# Reading a binder interface: a minibinder on the YhcG nuclease domain

Let's begin with the two partners. The target is a bacterial YhcG PDDEXK nuclease domain-containing protein, a member of a fold family known for enzymes that cut DNA. The binder is a small protein of 63 residues.

Target sequence: MDLLFFHRRLRCLVIVELKLGDFSYADAGQMHLYLNYARENWMYANENPPVGLILCNRKDEAIAHYALEGLPNKVMAAEYQMVLPDEKLLAAELERTRRTLEQRKLSGDDPNSINEHDPV

Starting binder sequence: SSEEILVQIMMPIQKALISFYPEDDPDRKEAEAEYEAAKKASENKSDEEALEALQNDIEIVAN

Computed backbone of the complex, before any changes:
């Protein structure tokens, strides 16, 4: 499992897998395992079920259709045209950018701010 | 460029999430507005604005 997001407006966890190369049937199976785990262990009662996105360099549309159709979880595969960087570098950059945005929007009533003891 | 790469990852995320909800869902409609703002900003080569719009809705979860 490479990246974990939370969508604030749609209130769901989002699992993103960065796959170098072609989308495969194994990628779909692995994502369903992650989503089932997240639903049982990380989802709160007021949240929607988690969703999965597999980002890959190339997606054969027939393979993606058969691998994802009929599965009980919401999973999508999408193509990337660029070389994907390391997921730790992406996570660090996303967190730094998030902090910059939060500093611009900070106003005083949030009761439980996250401790920021792991900066980029 | 870091912002360009982040936008190219987060735009598909936002689009994919939106597609799982009914078109008349008010939360979906607001997420669509953020997606369109990010798309327009990216088309104008303002990756910083695009990323800000996407991060209004989508938050990375720290490990």
């Amino acid at each position: 499992m490479d990246l974990l997001f939370f969508h604030r407006r749609l209130r769901c966890l989002v699992i993103v897998e960065l796959k170098l190369g072609d989308f495969s049937y194994a990628d779909a199976g692995q994502m369903h395992l992650y989503l089932n785990y997240a639903r049982e262990n990380w989802m709160y009662a007021n949240e929607n079920p988690p969703v999965g996105l597999i980002l890959c360099n190339r997606k054969d549309e027939a393979i993606a259709h058969y691998a994802l159709e009929g599965l009980p979880n919401k999973v999508m595969a999408a193509e990337y045209q660029m070389v994907l960087p390391d997921e730790k570098l992406l996570a660090a950059e996303l967190e730094r950018t998030r902090r910059t945005l939060e500093q611009r929007k900070l106003s005083g009533d949030d009761p439980n701010s996250i401790n920021e003891h792991d900066p980029v | 460029s870091s912002e360009e790469i982040l936008v190219q990852i987060m735009m598909p995320i936002q689009k994919a999430l939106i597609s799982f909800y009914p078109e008349d869902d008010p939360d979906r409609k607001e997420a669509e507005a953020e997606y369109e703002a990010a798309k327009k900003a990216s088309e104008n080569k303002s990756d910083e604005e695009a990323l800000e719009a996407l991060q209004n809705d989508i938050e990375i979860v720290a490990n």

Every structure in this talk, and every effect on binding, came out of a model that predicts complexes and scores their interfaces; nothing was measured in a laboratory.

In the starting model, three parts of the binder met the target. The first helix carried most of the greasy contact. Its I9 and I13 sat against the target's strand residues L53 and L55, with F5, V16 and L90 close by. Further along, L17 reached V14, V51 and H7, and F20 covered V51, K74 and V75. Q14 made a hydrogen bond to H7.

The second helix brought acidic residues, D27 and E30, to the target's R9. At the far end, a short binder strand paired with the target's edge strand: E59 and V61 made backbone hydrogen bonds with F6 and L4, while I60 packed on F5 and on the target helix at A91, L94 and E95. Just before that strand, D57 made a salt bridge with R9, as E59 did with R8.

In each round, one or more mutations were made to the best design so far, which I will call the parent. Try to guess each result as the mutation is named.

## Round 1: S2M

S2M, near the start of the binder's first helix, was predicted to be tolerated, with the score hardly moving. In the parent, S2 packed on the target's E93. M2 kept that contact and added L89, on the same target helix. The longer, greasier side chain probably gained a little contact at the rim, but Q14 lost its hydrogen bond to H7 in the same model. The parent stayed as it was.

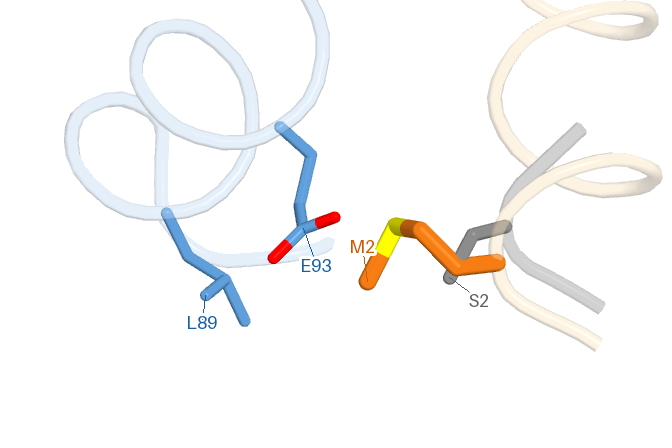
S2M in close-up, with the old side chain gray, the new one orange, and the target's L89 and E93 blue. Only one of the repeated predictions is pictured each time, with dashes for its possible hydrogen bonds; a bond that most other predictions lack is treated as absent in the text.

## Round 2: F20Q and D27W

F20Q, at the end of helix 1, came together with D27W, in helix 2. The pair was predicted to be damaging. F20 had packed on the target's V51, K74 and V75, whereas Q20 touched only M76. D27 had sat against R9, and W27 moved to L10 instead. Swapping an aromatic side chain for a polar one probably cost greasy contact, though the pair cannot tell us how the blame divides. The parent was kept.

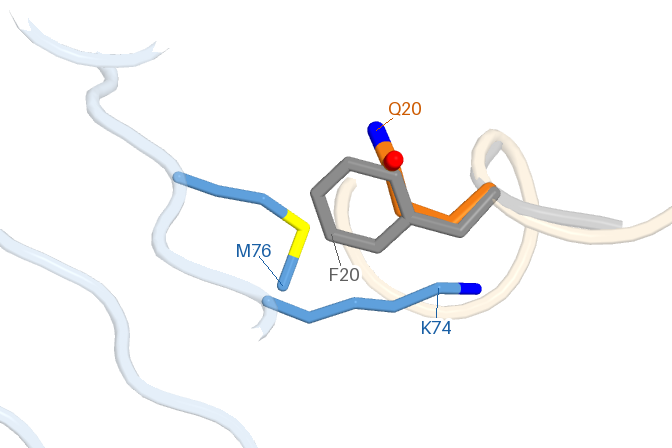
F20Q in close-up, with the old binder laid onto the new pose and the target's K74 and M76 drawn.

## Round 3: L6R

L6R put a positive charge on helix 1, and the score called it neutral. L6 had packed on the target's E93 and L94. R6 made only marginal contact with E93 and T97, and the whole pose shifted somewhat. Arginine's charge is opposite to that of E93, which may have offset some of the lost greasy contact. The parent did not change.

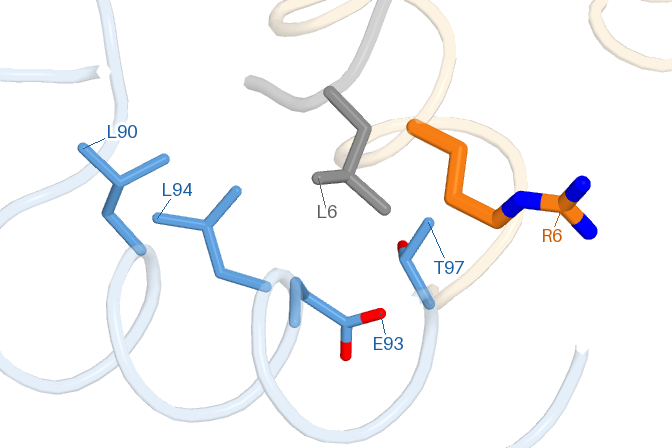
L6R in close-up, with the target's L90, E93, L94 and T97.

## Round 4: E52W

In helix 3, E52W was expected neither to help nor to hurt appreciably. E52 had made a salt bridge with the target's R104, and W52 settled on nothing in particular. Losing an ion pair at so little predicted cost suggests that this one contributed little to the score. The parent carried on unchanged.

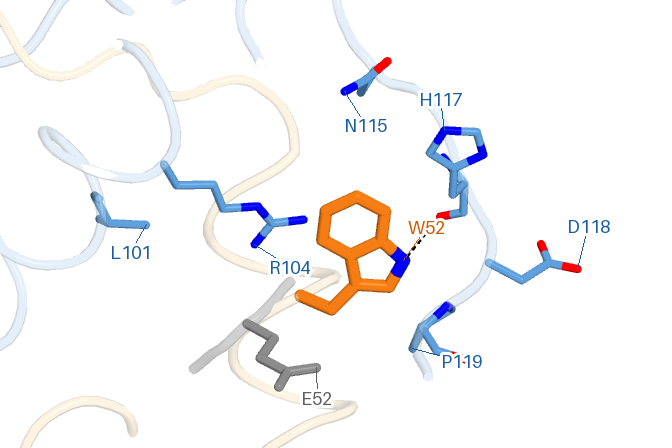
E52W in close-up, with nearby target residues including L101, R104 and H117.

## Round 5: L17A and A31S

L17A, in the middle of helix 1, was paired with A31S in helix 2. Together they gave a predicted gain, and both were carried forward into a new parent. The contacts do not explain it. L17 had packed on the target's H7, V14 and V51, while A17 kept only H7. S31, like A31 before it, just grazed H7 and R9, with L10 now also nearby. The smaller side chain at 17 may have relieved some crowding, but that is a guess, and the two mutations were never separated.

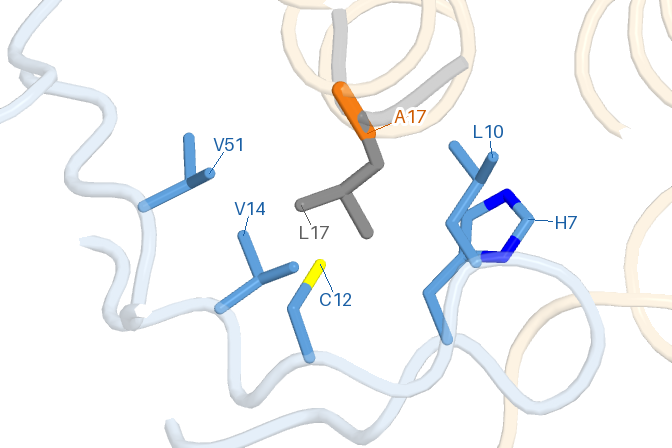
L17A in close-up, with the target's H7, L10, C12, V14 and V51.

## Round 6: E30Q

E30Q, in helix 2, was predicted to be tolerated. E30 had both packed on the target's R9 and formed a salt bridge with it. Q30, similar in size but uncharged, kept the packing and gave up the salt bridge. With other acidic binder residues around R9, one charge fewer may simply have mattered little. The parent remained in place.

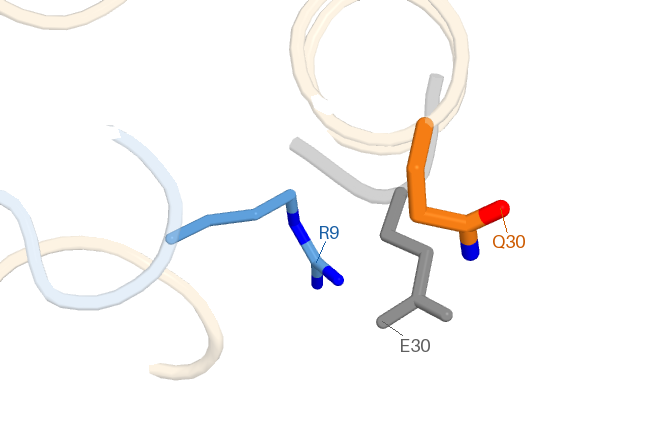
E30Q in close-up, with the target's R9.

## Round 7: I5V and D27R

This round joined I5V, on helix 1, to D27R, on helix 2, and the score showed no real change. I5 had packed on the target's P85; the shorter V5 only brushed L90. R27 still lay against R9, but it also brought a positive charge close to the target's R11, and binder residue E34 lost its salt bridge with R9. On charge alone one might have expected a penalty, and the contacts do not show why none appeared. The parent was retained.

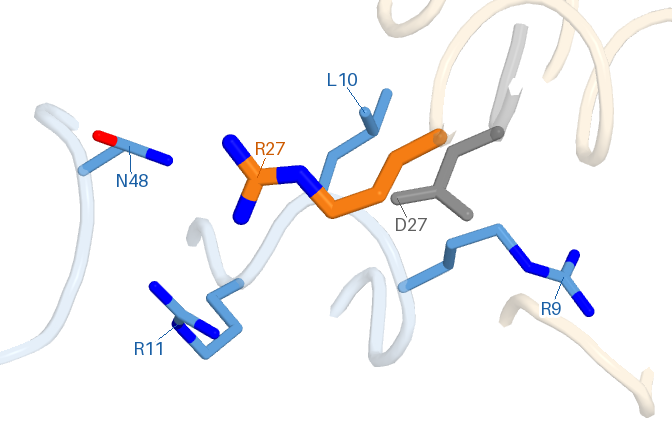
D27R in close-up, with the target's R9, L10, R11 and N48.

## Round 8: Q14Y

Q14Y, in helix 1, was predicted to be strongly damaging. Q14 had made a hydrogen bond to the target's H7. Y14 still packed on H7 but no longer bonded to it, and neighboring contacts slipped: I13 left V14, and D57 left H7. The missing hydrogen bond is not enough of an explanation, because the models in rounds 1, 3 and 4 also lacked it and scored about level. The bulk of the tyrosine ring is a likelier culprit. The parent held.

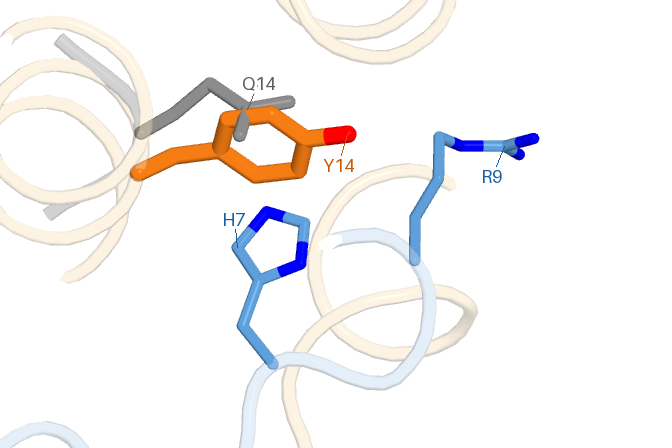
Q14Y in close-up, with the target's H7 and R9.

## Round 9: I9Y

I9Y, one helical turn or so before position 14, was expected to reduce affinity. In the parent, I9 packed on the target's F5 and L90. Y9 touched more of the target, reaching L18, L55, L84 and P85 as well as L90, but lost F5. More contact therefore did not mean a better score. One possible reason is that tyrosine is larger than isoleucine and carries a polar hydroxyl into greasy surroundings. The parent was left alone.

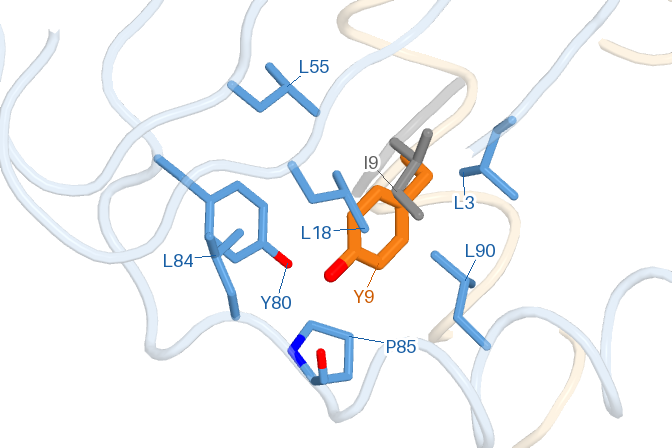
I9Y in close-up, with target residues including L3, L55, L84, P85 and L90.

## Round 10: D27E

D27E, back on helix 2, made no meaningful difference by the score. D27 had packed on the target's R9, and E27 did the same. Both side chains are acidic, so the negative charge facing R9 was preserved, which fits the flat result. The parent went on as before.

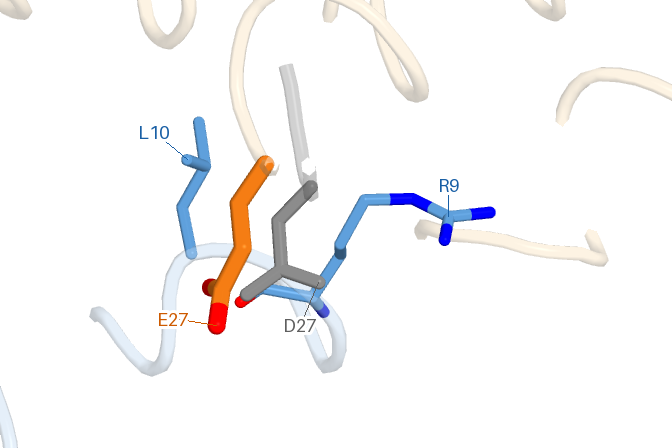
D27E in close-up, with the target's R9 and L10.

## Round 11: I58V

I58V, at the start of the binder's strand, was predicted to be tolerated. I58 packed on the target's F5, while V58 touched both F5 and H7. Valine is a slightly smaller greasy side chain, so the character of the contact was largely conserved. The parent was not replaced.

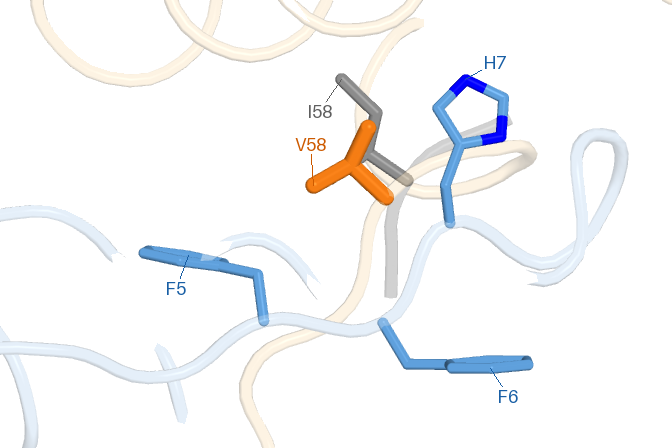
I58V in close-up, with the target's F5, F6 and H7.

## Round 12: A16I, E30R, I58S and E59A

Four mutations arrived together: A16I on helix 1, E30R on helix 2, and I58S and E59A on the strand. The combination was predicted to be severely damaging, and the model no longer placed the binder with any confidence, so its new contacts cannot be read. In the parent, A16 packed on the target's M76, E30 paired with R9, I58 packed on F5, and E59 made a salt bridge with R8. Taking negative charges away from two target arginines is a plausible part of the trouble, but no single mutation can be blamed. The parent survived.

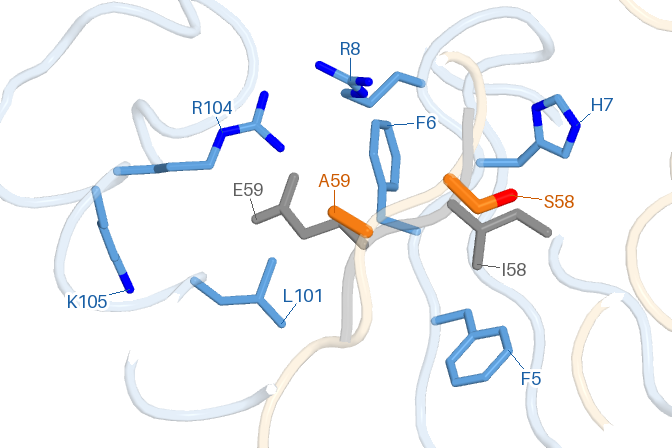
E59A and I58S in close-up, with target residues including F5, F6, H7 and R8.

## Round 13: A62E

A62E, near the binder's end, left the predicted affinity about where it was. A62 had made no lasting contact with the target, and E62 did little more than graze L4. A side chain with so little to touch had little to change. The parent stood.

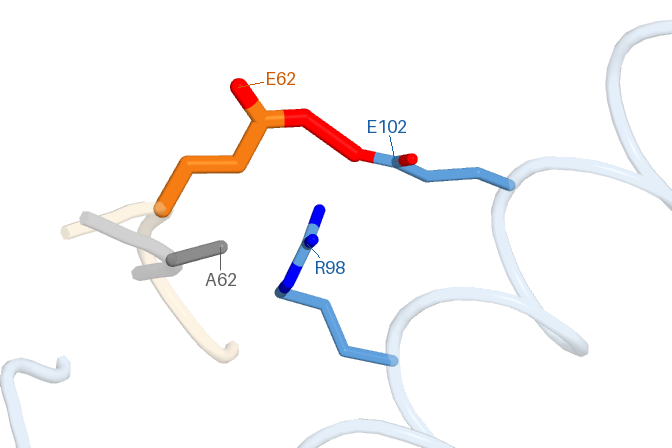
A62E in close-up, with the target's R98 and E102.

## Round 14: I60F

I60F, in the middle of the binder's strand, was superior by the score, a plain predicted gain, and it became part of the new parent. I60 had packed on the target's F5 and L94. F60 kept both and added L3 and A91, so it touched the target's edge strand and its helix more broadly. The larger aromatic side chain probably filled this greasy spot better. Nearby, A62 now made a backbone hydrogen bond with L4, and N63 packed on A91. As the only mutation in the round, I60F can take the credit.

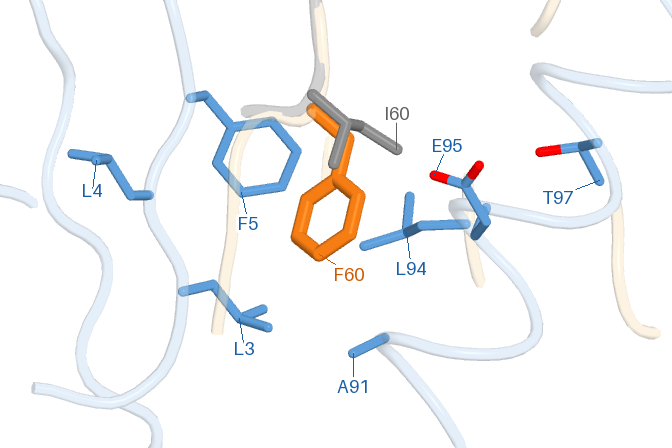
I60F in close-up, with target residues including L3, F5, A91 and L94.

## Round 15: S2M, Q8F, P12N and I58L

S2M returned, now with Q8F and P12N, also on helix 1, and I58L on the strand. The set was expected to enhance affinity, and all four mutations were carried into the new parent. M2 packed on the target's P85 and E93, giving up the hydrogen bond S2 had made to E93. F8 covered both Y80 and M82, where Q8 had met only M82. N12 kept its contact with L55, and L58 exchanged F5 for H7. The extra greasy surface at position 8 may have helped, but the gain belongs to the set. S2M alone had been neutral in the starting design.

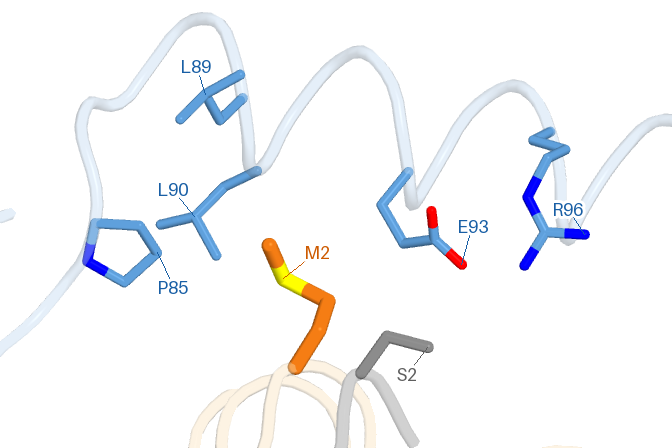
S2M in close-up in the later design, with target residues including P85, L89 and E93.

## Round 16: F8L

F8L revisited the position just changed on helix 1, and was predicted to be damaging. L8 packed on the same target residues as F8, Y80 and M82, so the contacts alone do not account for the loss. Leucine is greasy too, but smaller and not aromatic, which hints that the ring itself was worth something beside Y80. The parent kept its phenylalanine.

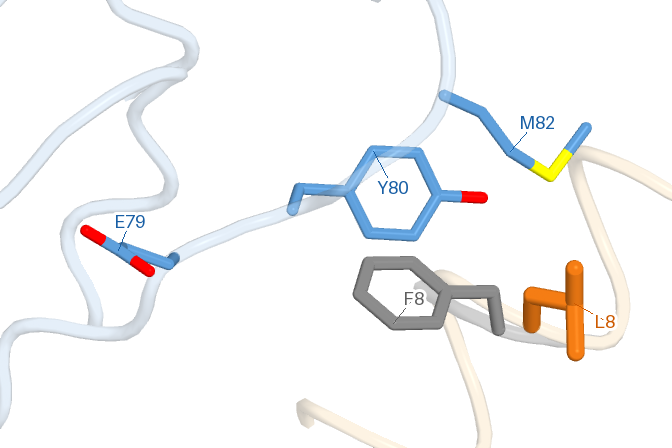
F8L in close-up, with the target's E79, Y80 and M82.

## Round 17: A16R and A62R

A16R, on helix 1, was combined with A62R, on the strand. The pair was predicted to be heavily damaging. A16 had packed on the target's L53 and M76; R16 kept both and added A78. Meanwhile A62 lost its backbone hydrogen bond with L4, and R62 came close to the target's R99, a like charge. Placing a long charged side chain among greasy residues at 16 probably hurt as well, but the two effects were not separated. The parent was untouched.

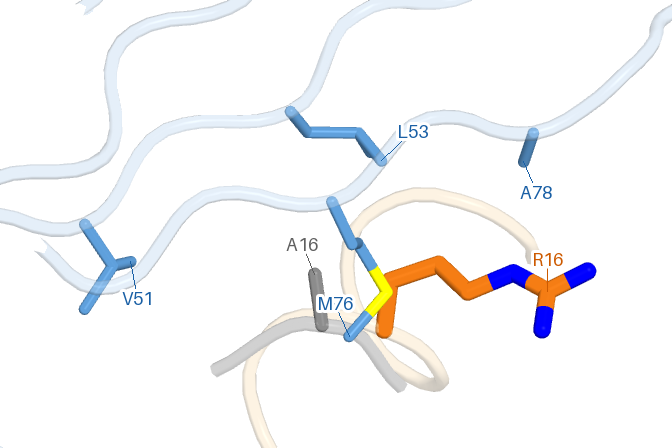
A16R in close-up, with the target's V51, L53, M76 and A78.

## Round 18: L6P, A17G, E34R and E59D

The last set held L6P and A17G on helix 1, E34R on helix 2, and E59D on the strand. It was far inferior by the score, and the pose moved. P6 left the target's E93 and L94 for T97, G17 found no stable contact, and R34 put a positive charge near R9 where E34 had made a salt bridge. D59, by contrast, kept E59's contacts with F6 and R8. Proline fits poorly inside a helix, so L6P is a natural suspect, though the set does not isolate it. The parent was therefore the design from round 15.

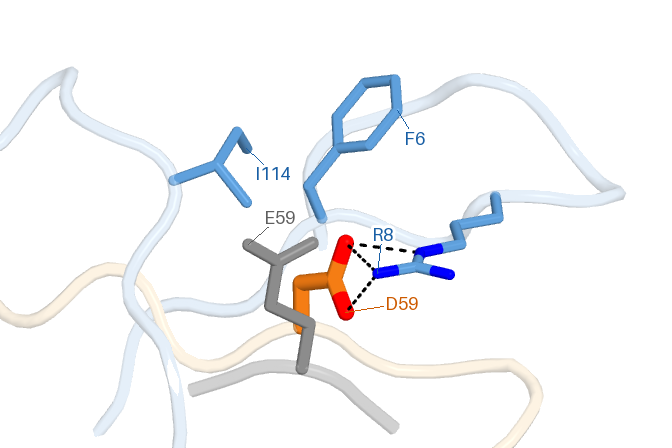
E59D in close-up, with the old binder laid onto the new pose and the target's F6, R8 and I114 drawn.

## The final design and what this target wants

The best design overall was that parent, carrying S2M, Q8F, P12N, L17A, A31S, I58L and I60F. It was predicted to be far superior to the starting binder, with a confidently modelled interface.

Final binder sequence: SMEEILVFIMMNIQKAAISFYPEDDPDRKESEAEYEAAKKASENKSDEEALEALQNDLEFVAN

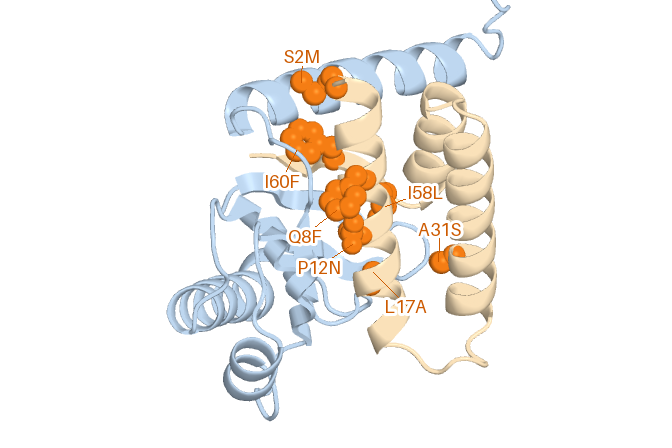
The whole final complex, with the target pale blue, the binder pale orange, and the side chains that differ from the start shown as orange spheres.

What, then, do the predictions favor? First, a greasy face on helix 1 that is shaped to fit. Position 9 favored isoleucine over tyrosine, even though tyrosine touched more of the target. Position 8, beside the target's Y80 and M82, favored phenylalanine over leucine. Phenylalanine at 20 looks worth keeping against V51, K74 and V75, although its only replacement was tested alongside another mutation.

Second, restraint where space seems short. Glutamine at 14, next to H7, was much preferred to tyrosine. Alanine at 16 is the cautious choice, since isoleucine and arginine there both appeared only in failing combinations. Alanine at 17 came in with a gain, but in company.

Third, a well-filled strand. Phenylalanine at 60, against L3, F5, A91 and L94, is the clearest single lesson. Position 58 accepted valine, and leucine there was part of a favorable set. Glutamate at 59 remains the sensible partner for R8, with the doubt that its replacements were never tested alone.

Finally, acidic residues suit the neighborhood of R9, but no single one looked indispensable: 27 accepted glutamate, and even arginine alongside I5V, while 30 accepted glutamine. At the rim, 2 and 52 were forgiving. The things to avoid are bulky tyrosines on helix 1's buried face and, more tentatively, proline within that helix and arginine at 16 or 62. Above all, count fit before contact: touching more of this target did not always bring a better prediction.